# Minibinder design against retinoic acid receptor responder protein 2

The target is retinoic acid receptor responder protein 2 from Episquamata, possibly a single domain of it.

Target sequence: MKGLLVLCLGLLALADANQSPLQQRALELVLDFFHSRDLVQATFKEQAVTHVTETEFPRGTYVQLEVDLVQTICRKQQRGTQNCRIKPGGRKQKCLACFKFNSSDPQNILDESKRCLSEQNPIFQEVRRKQNQECEAVKEAYEEQRYHIGQFAFLKGRPEE

Starting binder sequence: SKELIMRIAKDAYKRLIEMYYERGGKNAKMLEALIKELKKLIEEGDSDKILQYLMEIDFVLNP

This is the structural model for those sequences.
């Protein structure tokens, strides 16, 4: 009985080894974002999660991911209605995203940043650099500094105003 | 990197103009709108807005 429970927990860990629930939700949010764009007219599917981190903070869980998307033979409106095969020679996209999920209510997103484009776009590295800067702010969203910062900002503003 | 973004934007503008002359019909209206907006952004010189726009039109520029 005890050994079977350990095996079951181990099997559950193996079943979840690639993605946590929040990482899977982050991936779904990225796919929803990508397909919400007007210029996207085909269904894309995840080819690989090329980078993922998950870090717990007092106010929330920070998730950062990079995802390779690949064009399928399906139109955007067919997304989720059938199994869409990868289009040979189809387009590829990279999505860069980060999310901070509320610790008390993981359905609540405290802050986020997400961008998708082709890696062959000459602005890709500038977009990645900007994304990294925004994700640092997302990581720190709503942490304990609010009370302390608010107090100092209030005191500093009063003498001059 | 502002200079790099501006150079890329001007190259993208030229590519959109070339696509416009190569393509007629229903794509012409979309390309005209993209060209007009990109020209406006280049003239304003706001590299952050240019970067955002070049990302938004990625599908047109990088098939």
């Amino acid at each position: 009985m005890k050994g079977l429970l350990v095996l079951c927990l181990g099997l559950l860990a193996l079943a979840d080894a690639n993605q946590s629930p929040l990482q899977q939700r982050a991936l779904e949010l990225v796919l929803d974002f990508f397909h919400s764009r007007d210029l996207v007219q085909a269904t894309f599917k995840e080819q690989a999660v090329t980078h993922v981190t998950e870090t717990e903070f007092p106010r929330g869980t920070y998730v950062q991911l990079e995802v390779d998307l690949v064009q399928t033979i399906c139109r955007k409106q067919q997304r989720g209605t059938q199994n869409c095969r990868i289009k040979p020679g189809g387009r590829k996209q990279k999505c860069l995203a980060c999310f901070k999920f509320n610790s008390s209510d993981p359905q609540n997103i405290l802050d986020e940043s997400k961008r998708c484009l082709s890696e062959q776009n000459p602005i890709f590295q500038e977009v990645r650099r900007k994304q990294n800067q925004e994700c640092e702010a997302v990581k720190e969203a709503y942490e304990e500094q609010r009370y302390h910062i608010g107090q100092f900002a209030f005191l500093k503003g009063r003498p001059e105003e | 990197s502002k200079e790099l973004i501006m150079r890329i934007a001007k190259d993208a503008y030229k590519r959109l103009i070339e696509m416009y002359y190569e393509r007629g019909g229903k794509n012409a209206k979309m390309l005209e709108a993209l060209i007009k907006e990109l020209k406006k952004l280049i003239e304003e010189g706001d590299s952050d807005k240019i970067l955002q726009y070049l990302m938004e039109i990625d599908f047109v520029l990088n098939p």

Every structure and every statement about binding here comes from computation, not from experimental measurement.

## 1. Leu51Met and Asn62Tyr

With Leu51Met in the binder's third helix and Asn62Tyr in its C-terminal loop, the modelled interaction gets stronger. Leu51 lies against Ile123, Glu126 and Val127 on a target helix. The longer, more flexible methionine keeps Ile123 and Glu126 and reaches Lys130, while binder Met55 picks up Val127. Tyr62 extends the asparagine's contact with target Asn121 to Pro122 and makes a backbone hydrogen bond to Arg91.

Elsewhere, binder Ile5 meets target Ile123, and binder Pro63 forms a backbone hydrogen bond to target Ser118. Broader packing may explain the gain, though neither mutation can take sole credit. Both enter the working design.

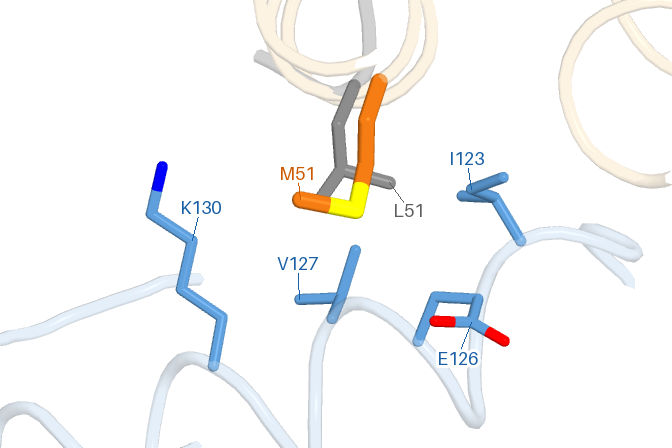
Leu51Met beside target Ile123, Glu126, Val127 and Lys130, with the old side chain in gray, the new one in orange and target residues in blue. Dashes in these pictures mark polar contacts in a single prediction; the description keeps to bonds found in a majority of the models.

## 2. Gln52Glu

Gln52Glu, in the third helix, makes a better predicted binder. The glutamine has no lasting contact with the target, whereas glutamate, similar in size but negatively charged, forms a salt bridge with Arg115 on a target strand. Binder Met55 also settles against target Leu117. The new charge pair apparently outweighs any repulsion from nearby target Glu134, and Glu52 is carried forward.

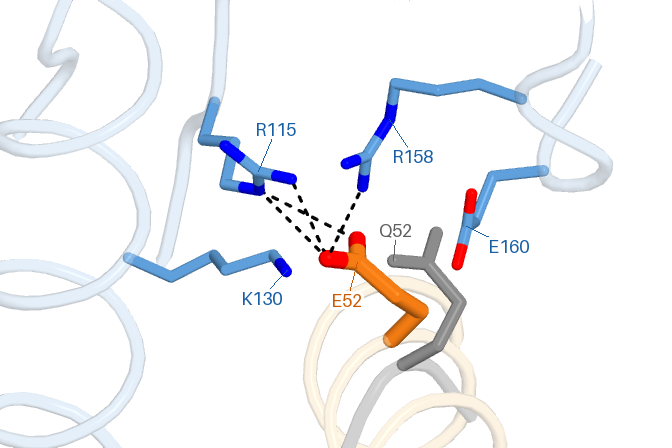
Gln52Glu with target Arg115, Lys130, Arg158 and Glu160.

## 3. Glu52Asn and Asp58Ile

The mutant combining Glu52Asn and Asp58Ile, both in the third helix, is a far poorer predicted binder. It cannot be placed reliably on the target, so its contacts are unknown.

In the working design, Asp58 hydrogen-bonds to target Gln93, Asn121 and the Ser118 backbone while resting against Leu117 and Ser118. An isoleucine side chain cannot make these bonds, and Asn52 lacks the charge to pair with target Arg115. Losing both polar anchors is a plausible cause, and neither mutation is kept.

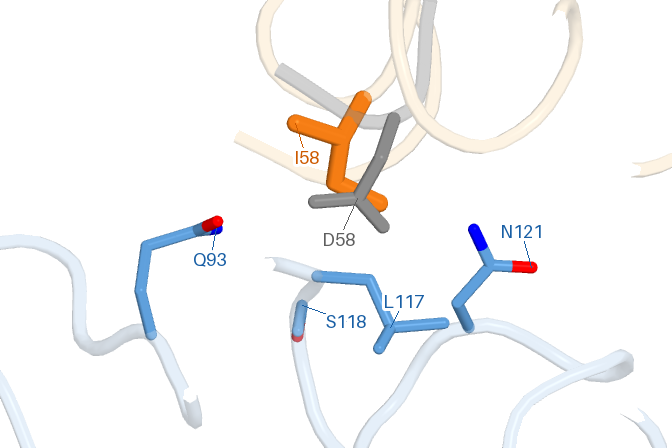
Asp58Ile among target Gln93, Leu117, Ser118 and Asn121.

## 4. Met30Arg and Leu54Gln

The modelled interaction gets weaker with Met30Arg in the second helix and Leu54Gln in the third. Arg30 makes firmer contact with target Leu39 than the methionine does. However, Leu54 sits against target Ile123 and makes a backbone hydrogen bond to Asn121, and glutamine only grazes both. Binder Met55 also loses target Leu117. A polar amide probably suits the nonpolar Ile123 surface poorly, though a cost from Arg30 cannot be excluded. The working design stays as it is.

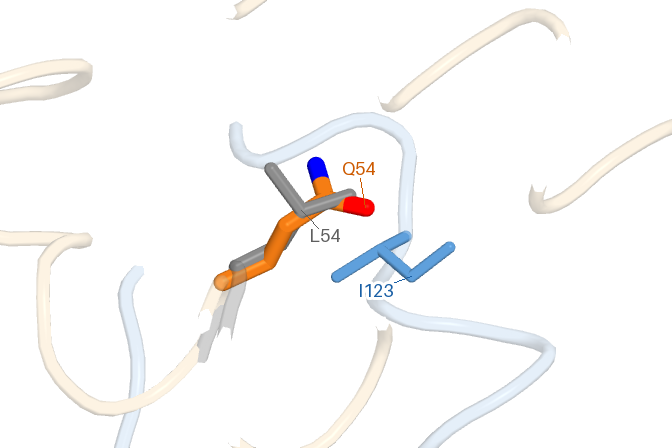
Leu54Gln next to target Ile123.

## 5. Glu52Trp and Pro63Asp

Pairing Glu52Trp with Pro63Asp, at the binder's C-terminus, leaves the modelled interaction about as strong as before. Tryptophan gives up the salt bridge but spreads across target Arg115, Lys130 and Glu134, and it removes the like-charge pairing with Glu134. Asp63 makes a backbone hydrogen bond to target Ser118, where the proline only brushes Arg91. The ring's packing may stand in for the salt bridge, or Asp63 may offset a loss. Neither is adopted.

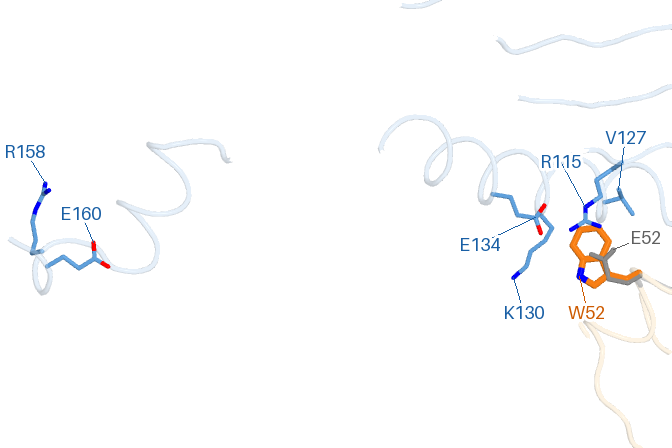
Glu52Trp with target Arg115, Val127, Lys130, Glu134, Arg158 and Glu160.

## 6. Ile8Lys and Glu52Ile

Ile8Lys, in the first helix, together with Glu52Ile gives a much poorer predicted binder. Lys8 still meets target Pro122 and Ile123, but brings a charge to a nonpolar patch. Ile52 loses the salt bridge to target Arg115 and finds no stable replacement. The backbone hydrogen bond from binder Leu54 to target Asn121 also disappears, as does the contact of binder Met55 with target Leu117. Either mutation could contribute, and both are dropped.

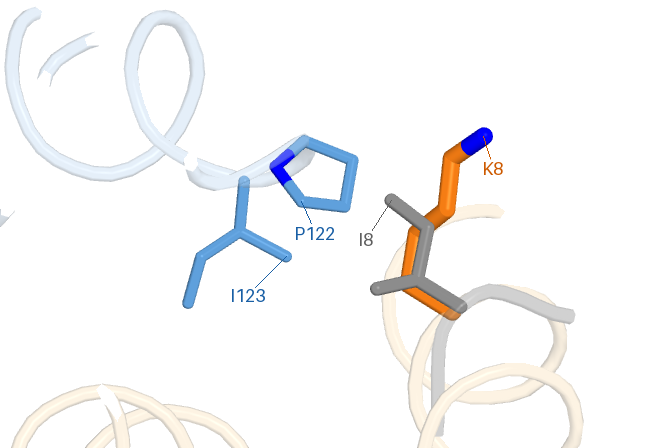
Ile8Lys against target Pro122 and Ile123.

## 7. Glu52Ala

On its own, Glu52Ala weakens the modelled interaction. Alanine is uncharged and too short to engage target Arg115, and binder Leu54 and Met55 again lose their respective links to target Asn121 and Leu117. Together with the glutamine and tryptophan results, this suggests that position 52 needs to engage the target around Arg115, by charge or perhaps by broad packing. Glu52 stays.

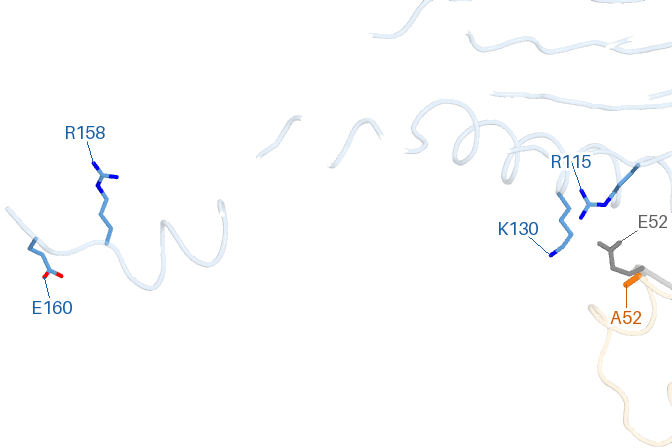
Glu52Ala with target Arg115, Lys130, Arg158 and Glu160.

## 8. Met55Tyr and Tyr62Ser

A poorer predicted binder results from Met55Tyr, in the third helix, combined with Tyr62Ser. Like the methionine, Tyr55 touches target Arg115, Leu117 and Val127, but it trades a backbone hydrogen bond to Arg37 for a hydrogen bond to the Cys116 backbone. Ser62 makes a backbone hydrogen bond to target Arg91 and no longer covers Asn121 and Pro122.

Binder Met51, Leu54 and Asp58 lose interactions with target Val127, Asn121 and Ser118, respectively. The bulky ring at 55 may be displacing the helix, although the serine's share is unknown. The working design is unchanged.

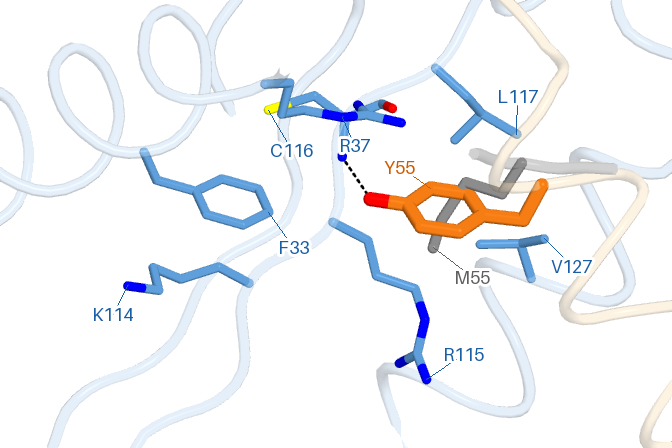
Met55Tyr surrounded by target residues including Arg37, Arg115, Cys116, Leu117 and Val127.

## 9. Ile8Met and Asp48Lys

When Ile8Met is joined by Asp48Lys in the third helix, the modelled interaction gets much weaker. Met8 retains target Pro122 and Ile123. Asp48 lies just within reach of target Lys130, whereas Lys48, now of the same charge as that residue, makes no persistent contact. Binder Met51, Leu54 and Met55 lose their links to target Glu126, Asn121 and Leu117, respectively. Charge repulsion, an altered fit at position 8, or both may loosen the interface. The mutant is set aside.

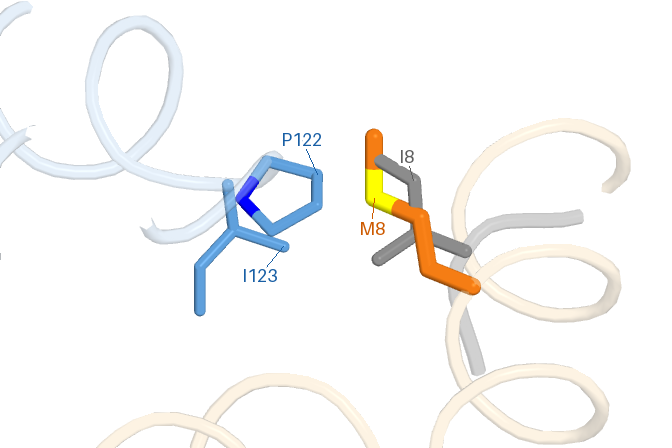
Ile8Met beside target Pro122 and Ile123.

## 10. Ile8Met and Pro63Tyr

Ile8Met with Pro63Tyr is a far poorer predicted binder than the working design. Met8 again touches target Pro122 and Ile123, and Tyr63 leans on Arg91, which the proline hardly reaches. Binder Leu54 loses its backbone hydrogen bond to target Asn121, but the contacts do little to explain so large a drop. Its appearance in both Met8 mutants casts suspicion on the methionine without proving it responsible. Ile8 and Pro63 remain.

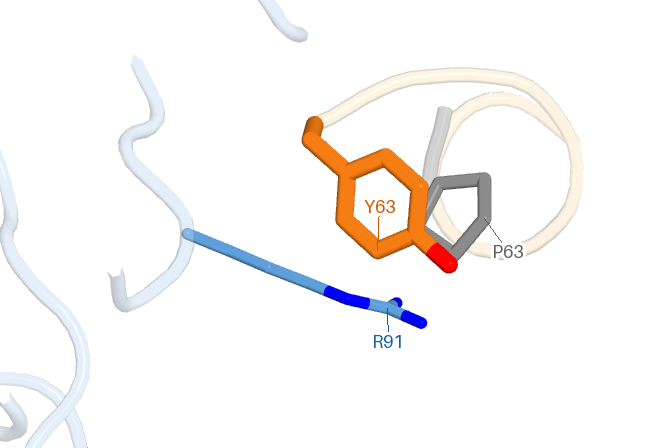
Pro63Tyr near target Arg91, with the old binder superimposed on the new pose.

## 11. Phe59Glu and Tyr62Arg

Introducing Phe59Glu, late in the third helix, along with Tyr62Arg makes the modelled interaction weaker. Phe59 nestles among target Leu39, Val40, Phe44, Arg91 and Gln93. Glutamate keeps the backbone hydrogen bond to Arg91 and adds a salt bridge to it and a hydrogen bond to Gln93, but abandons the nonpolar packing.

Arg62 leaves target Asn121 and Pro122, hydrogen-bonds to Ser118 and lies against the like-charged Arg91. Binder Leu54 loses its bond to target Asn121. The new polar bonds seemingly fail to repay the lost packing and added repulsion, and neither mutation is retained.

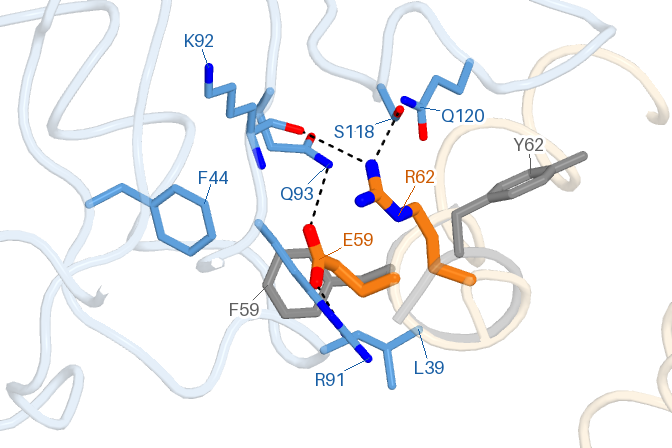
Phe59Glu and Tyr62Arg with target residues including Leu39, Phe44, Arg91, Gln93 and Ser118.

## 12. Glu56His and Phe59Tyr

The third-helix pair Glu56His and Phe59Tyr is neither a better nor a poorer predicted binder. His56 rests on target Leu39 in place of the glutamate's backbone hydrogen bond to Arg37. Tyr59 preserves most of the phenylalanine's contacts, including the backbone bond to target Arg91, and exchanges Gln93 for Gln41. Binder Met55 loses target Leu117. These modest gains and losses may cancel, and the working design keeps Glu56 and Phe59.

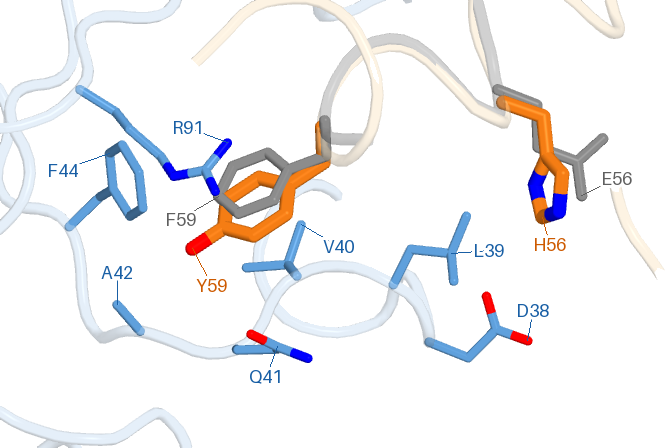
Phe59Tyr and Glu56His with target residues including Leu39, Val40, Gln41, Phe44 and Arg91.

## 13. Ile8Phe and Glu56Lys

With Ile8Phe and Glu56Lys, the modelled interaction becomes far weaker. Phe8 reaches target Asn121 as well as Pro122 and Ile123, and Lys56 preserves the backbone hydrogen bond to Arg37. Binder Met30 gains target Leu39, while binder Leu54 loses its bond to target Asn121. The added contacts do not explain the result. The ring may crowd its site, or a positive charge may be unwelcome near Arg37. Both mutations are discarded.

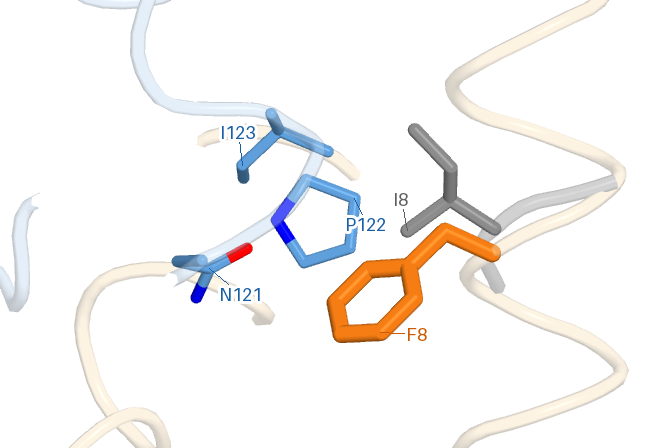
Ile8Phe against target Asn121, Pro122 and Ile123.

## 14. Ile8Leu

The single mutation Ile8Leu yields a poorer predicted binder. Leucine touches the same target residues, Pro122 and Ile123, so the contacts offer no explanation. Because the two side chains are isomers, shape is the likely difference: isoleucine's branch close to the backbone may fit this patch, or support the binder's own helix packing, more closely. That would also be consistent with the lysine, methionine and phenylalanine mutants. Ile8 is retained.

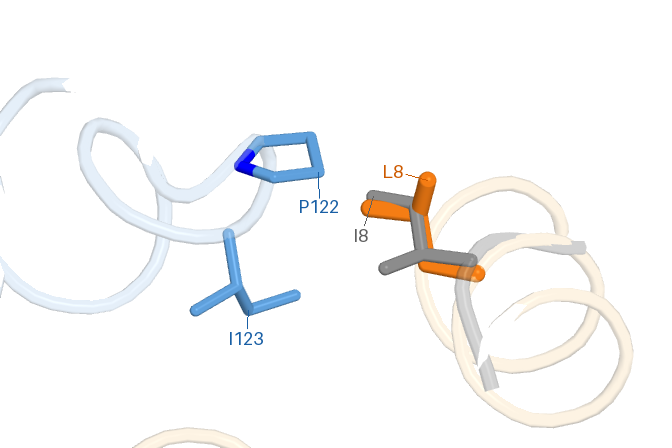
Ile8Leu beside target Pro122 and Ile123.

## 15. Met55Val and Phe59Leu

Met55Val and Phe59Leu together make the modelled interaction stronger. Val55 gives up target Arg115 but keeps Leu117, Val127 and the backbone hydrogen bond to Arg37. Leu59 stays against target Val40 and Gln93 and keeps its backbone bond to Arg91, while shedding the packing with Leu39, Phe44 and Arg91.

The gain therefore comes without new contacts. Smaller side chains that are still hydrophobic may let the third helix seat more comfortably, though their separate effects are unknown. Both join the working design.

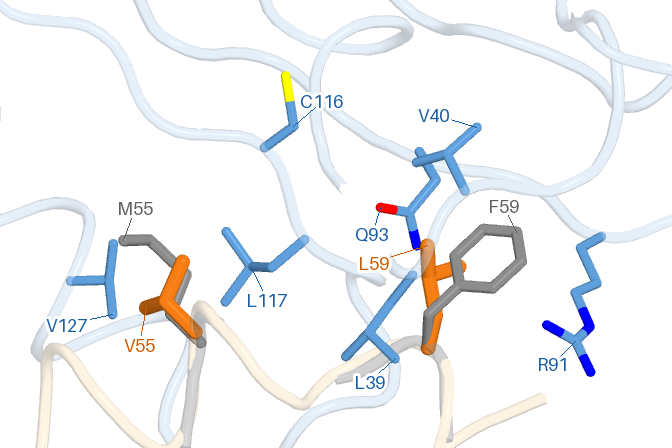
Phe59Leu and Met55Val with target residues including Leu39, Val40, Arg91, Gln93, Leu117 and Val127.

## 16. Tyr62Asp

Tyr62Asp leaves the strength of the modelled interaction essentially unchanged. The tyrosine's packing against target Asn121 and Pro122 gives way to glancing contacts with Arg91, Lys92 and Ser118. Binder Met51 also loses target Ile123, and binder Leu54 its bond to target Asn121. The ring thus seems dispensable here, perhaps because a negative charge near Arg91 and Lys92 compensates. Tyr62 stays in place.

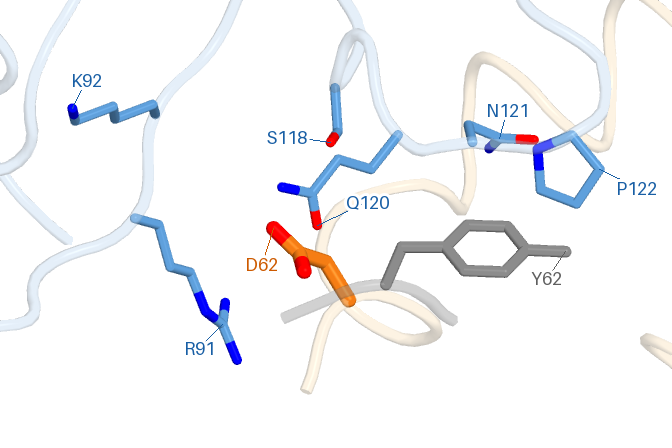
Tyr62Asp with target Arg91, Lys92, Ser118, Gln120, Asn121 and Pro122.

## 17. Leu4Thr and Ile5Val

The first-helix mutant carrying Leu4Thr and Ile5Val is about as good a predicted binder as the working design. Both original residues lie against target Glu126. Thr4 only skims it, and Val5 loses it while keeping Ile123. Packing against Glu126 from this end of the helix appears to add little, and the mutations are not carried forward.

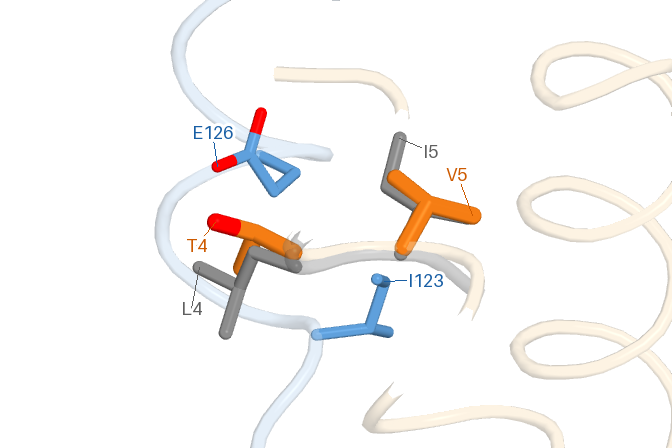
Ile5Val and Leu4Thr near target Ile123 and Glu126.

## 18. Ser1Thr

Ser1Thr, at the binder's N-terminus, makes no appreciable difference to the modelled interaction. Serine and threonine alike have only marginal contact with target Glu126, so the extra methyl group probably has nothing to rest against. The working design keeps Ser1.

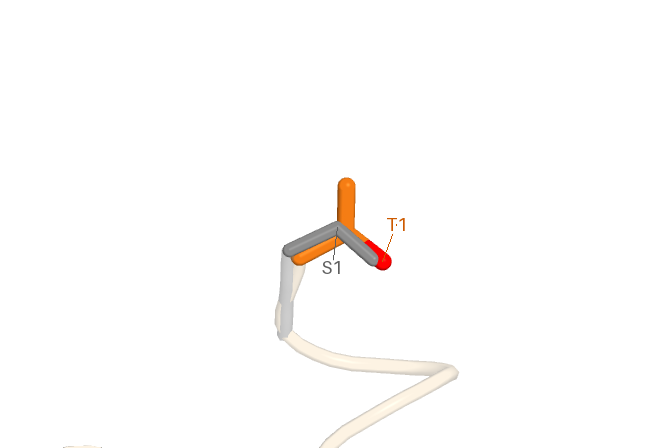
Ser1Thr, with no target residue near enough to be drawn.

## 19. Val55Ala and Leu59Glu

Combining Val55Ala with Leu59Glu produces a poorer predicted binder. Ala55 keeps the backbone hydrogen bond to target Arg37 but no longer reaches Leu117 or Val127. Glu59 still touches target Val40 and forms a salt bridge with Arg91, while losing Gln93 and the backbone bond to Arg91. As in the earlier Glu59 mutant, the salt bridge apparently cannot make up for reduced hydrophobic packing, although neither mutant tests the glutamate alone. Val55 and Leu59 remain.

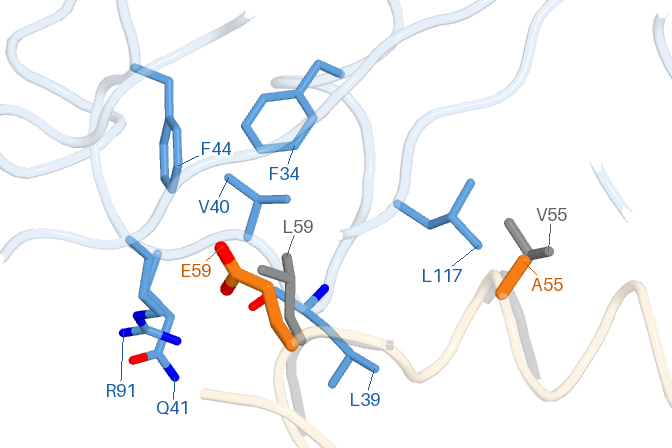
Leu59Glu and Val55Ala with target residues including Phe34, Leu39, Val40, Arg91 and Leu117.

## What the predictions favor

The best design is mutant 15, which carries Leu51Met, Gln52Glu, Met55Val, Phe59Leu and Asn62Tyr. It is a far better predicted binder than the starting design, and its interface is modelled with confidence.

Final binder sequence: SKELIMRIAKDAYKRLIEMYYERGGKNAKMLEALIKELKKLIEEGDSDKIMEYLVEIDLVLYP

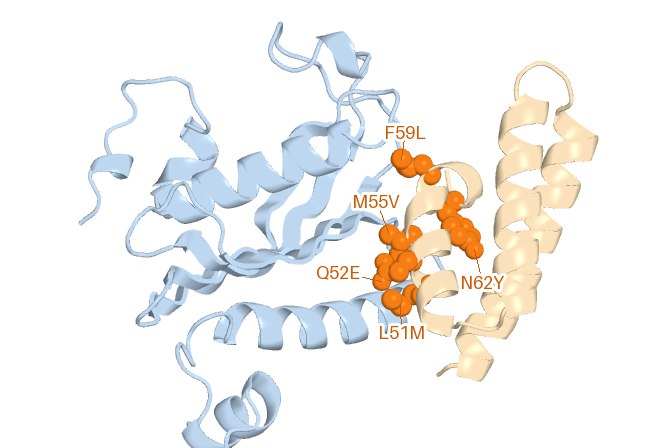
The whole final complex, with the target in pale blue, the binder in pale orange and side chains that differ from the start as orange spheres.

The predictions favor an interface carried by the binder's third helix, supported by the first. Around target Pro122, Ile123 and Val127 they favor nonpolar side chains: methionine at binder position 51, leucine at 54 and specifically isoleucine at 8. Moderately sized hydrophobic residues work well as a pair at 55 and 59, with valine against target Leu117 and Val127, and leucine against Val40 and Gln93.

Two acidic binder residues supply polar anchors. Glu52, which pairs with target Arg115, is the only individually demonstrated gain. Asp58 hydrogen-bonds to target Gln93, Ser118 and Asn121, although it is never varied alone. Binder positions 1, 4, 5 and 62 tolerate at least some substitutions.

The predictions argue against replacing Ile8 or leaving position 52 out of contact with the target. With less certainty, since these mutations come in pairs, they also disfavor losing Asp58, a polar side chain at 54, tyrosine or alanine at 55, glutamate at 59, and positive charges near target Arg37, Arg91 or Lys130.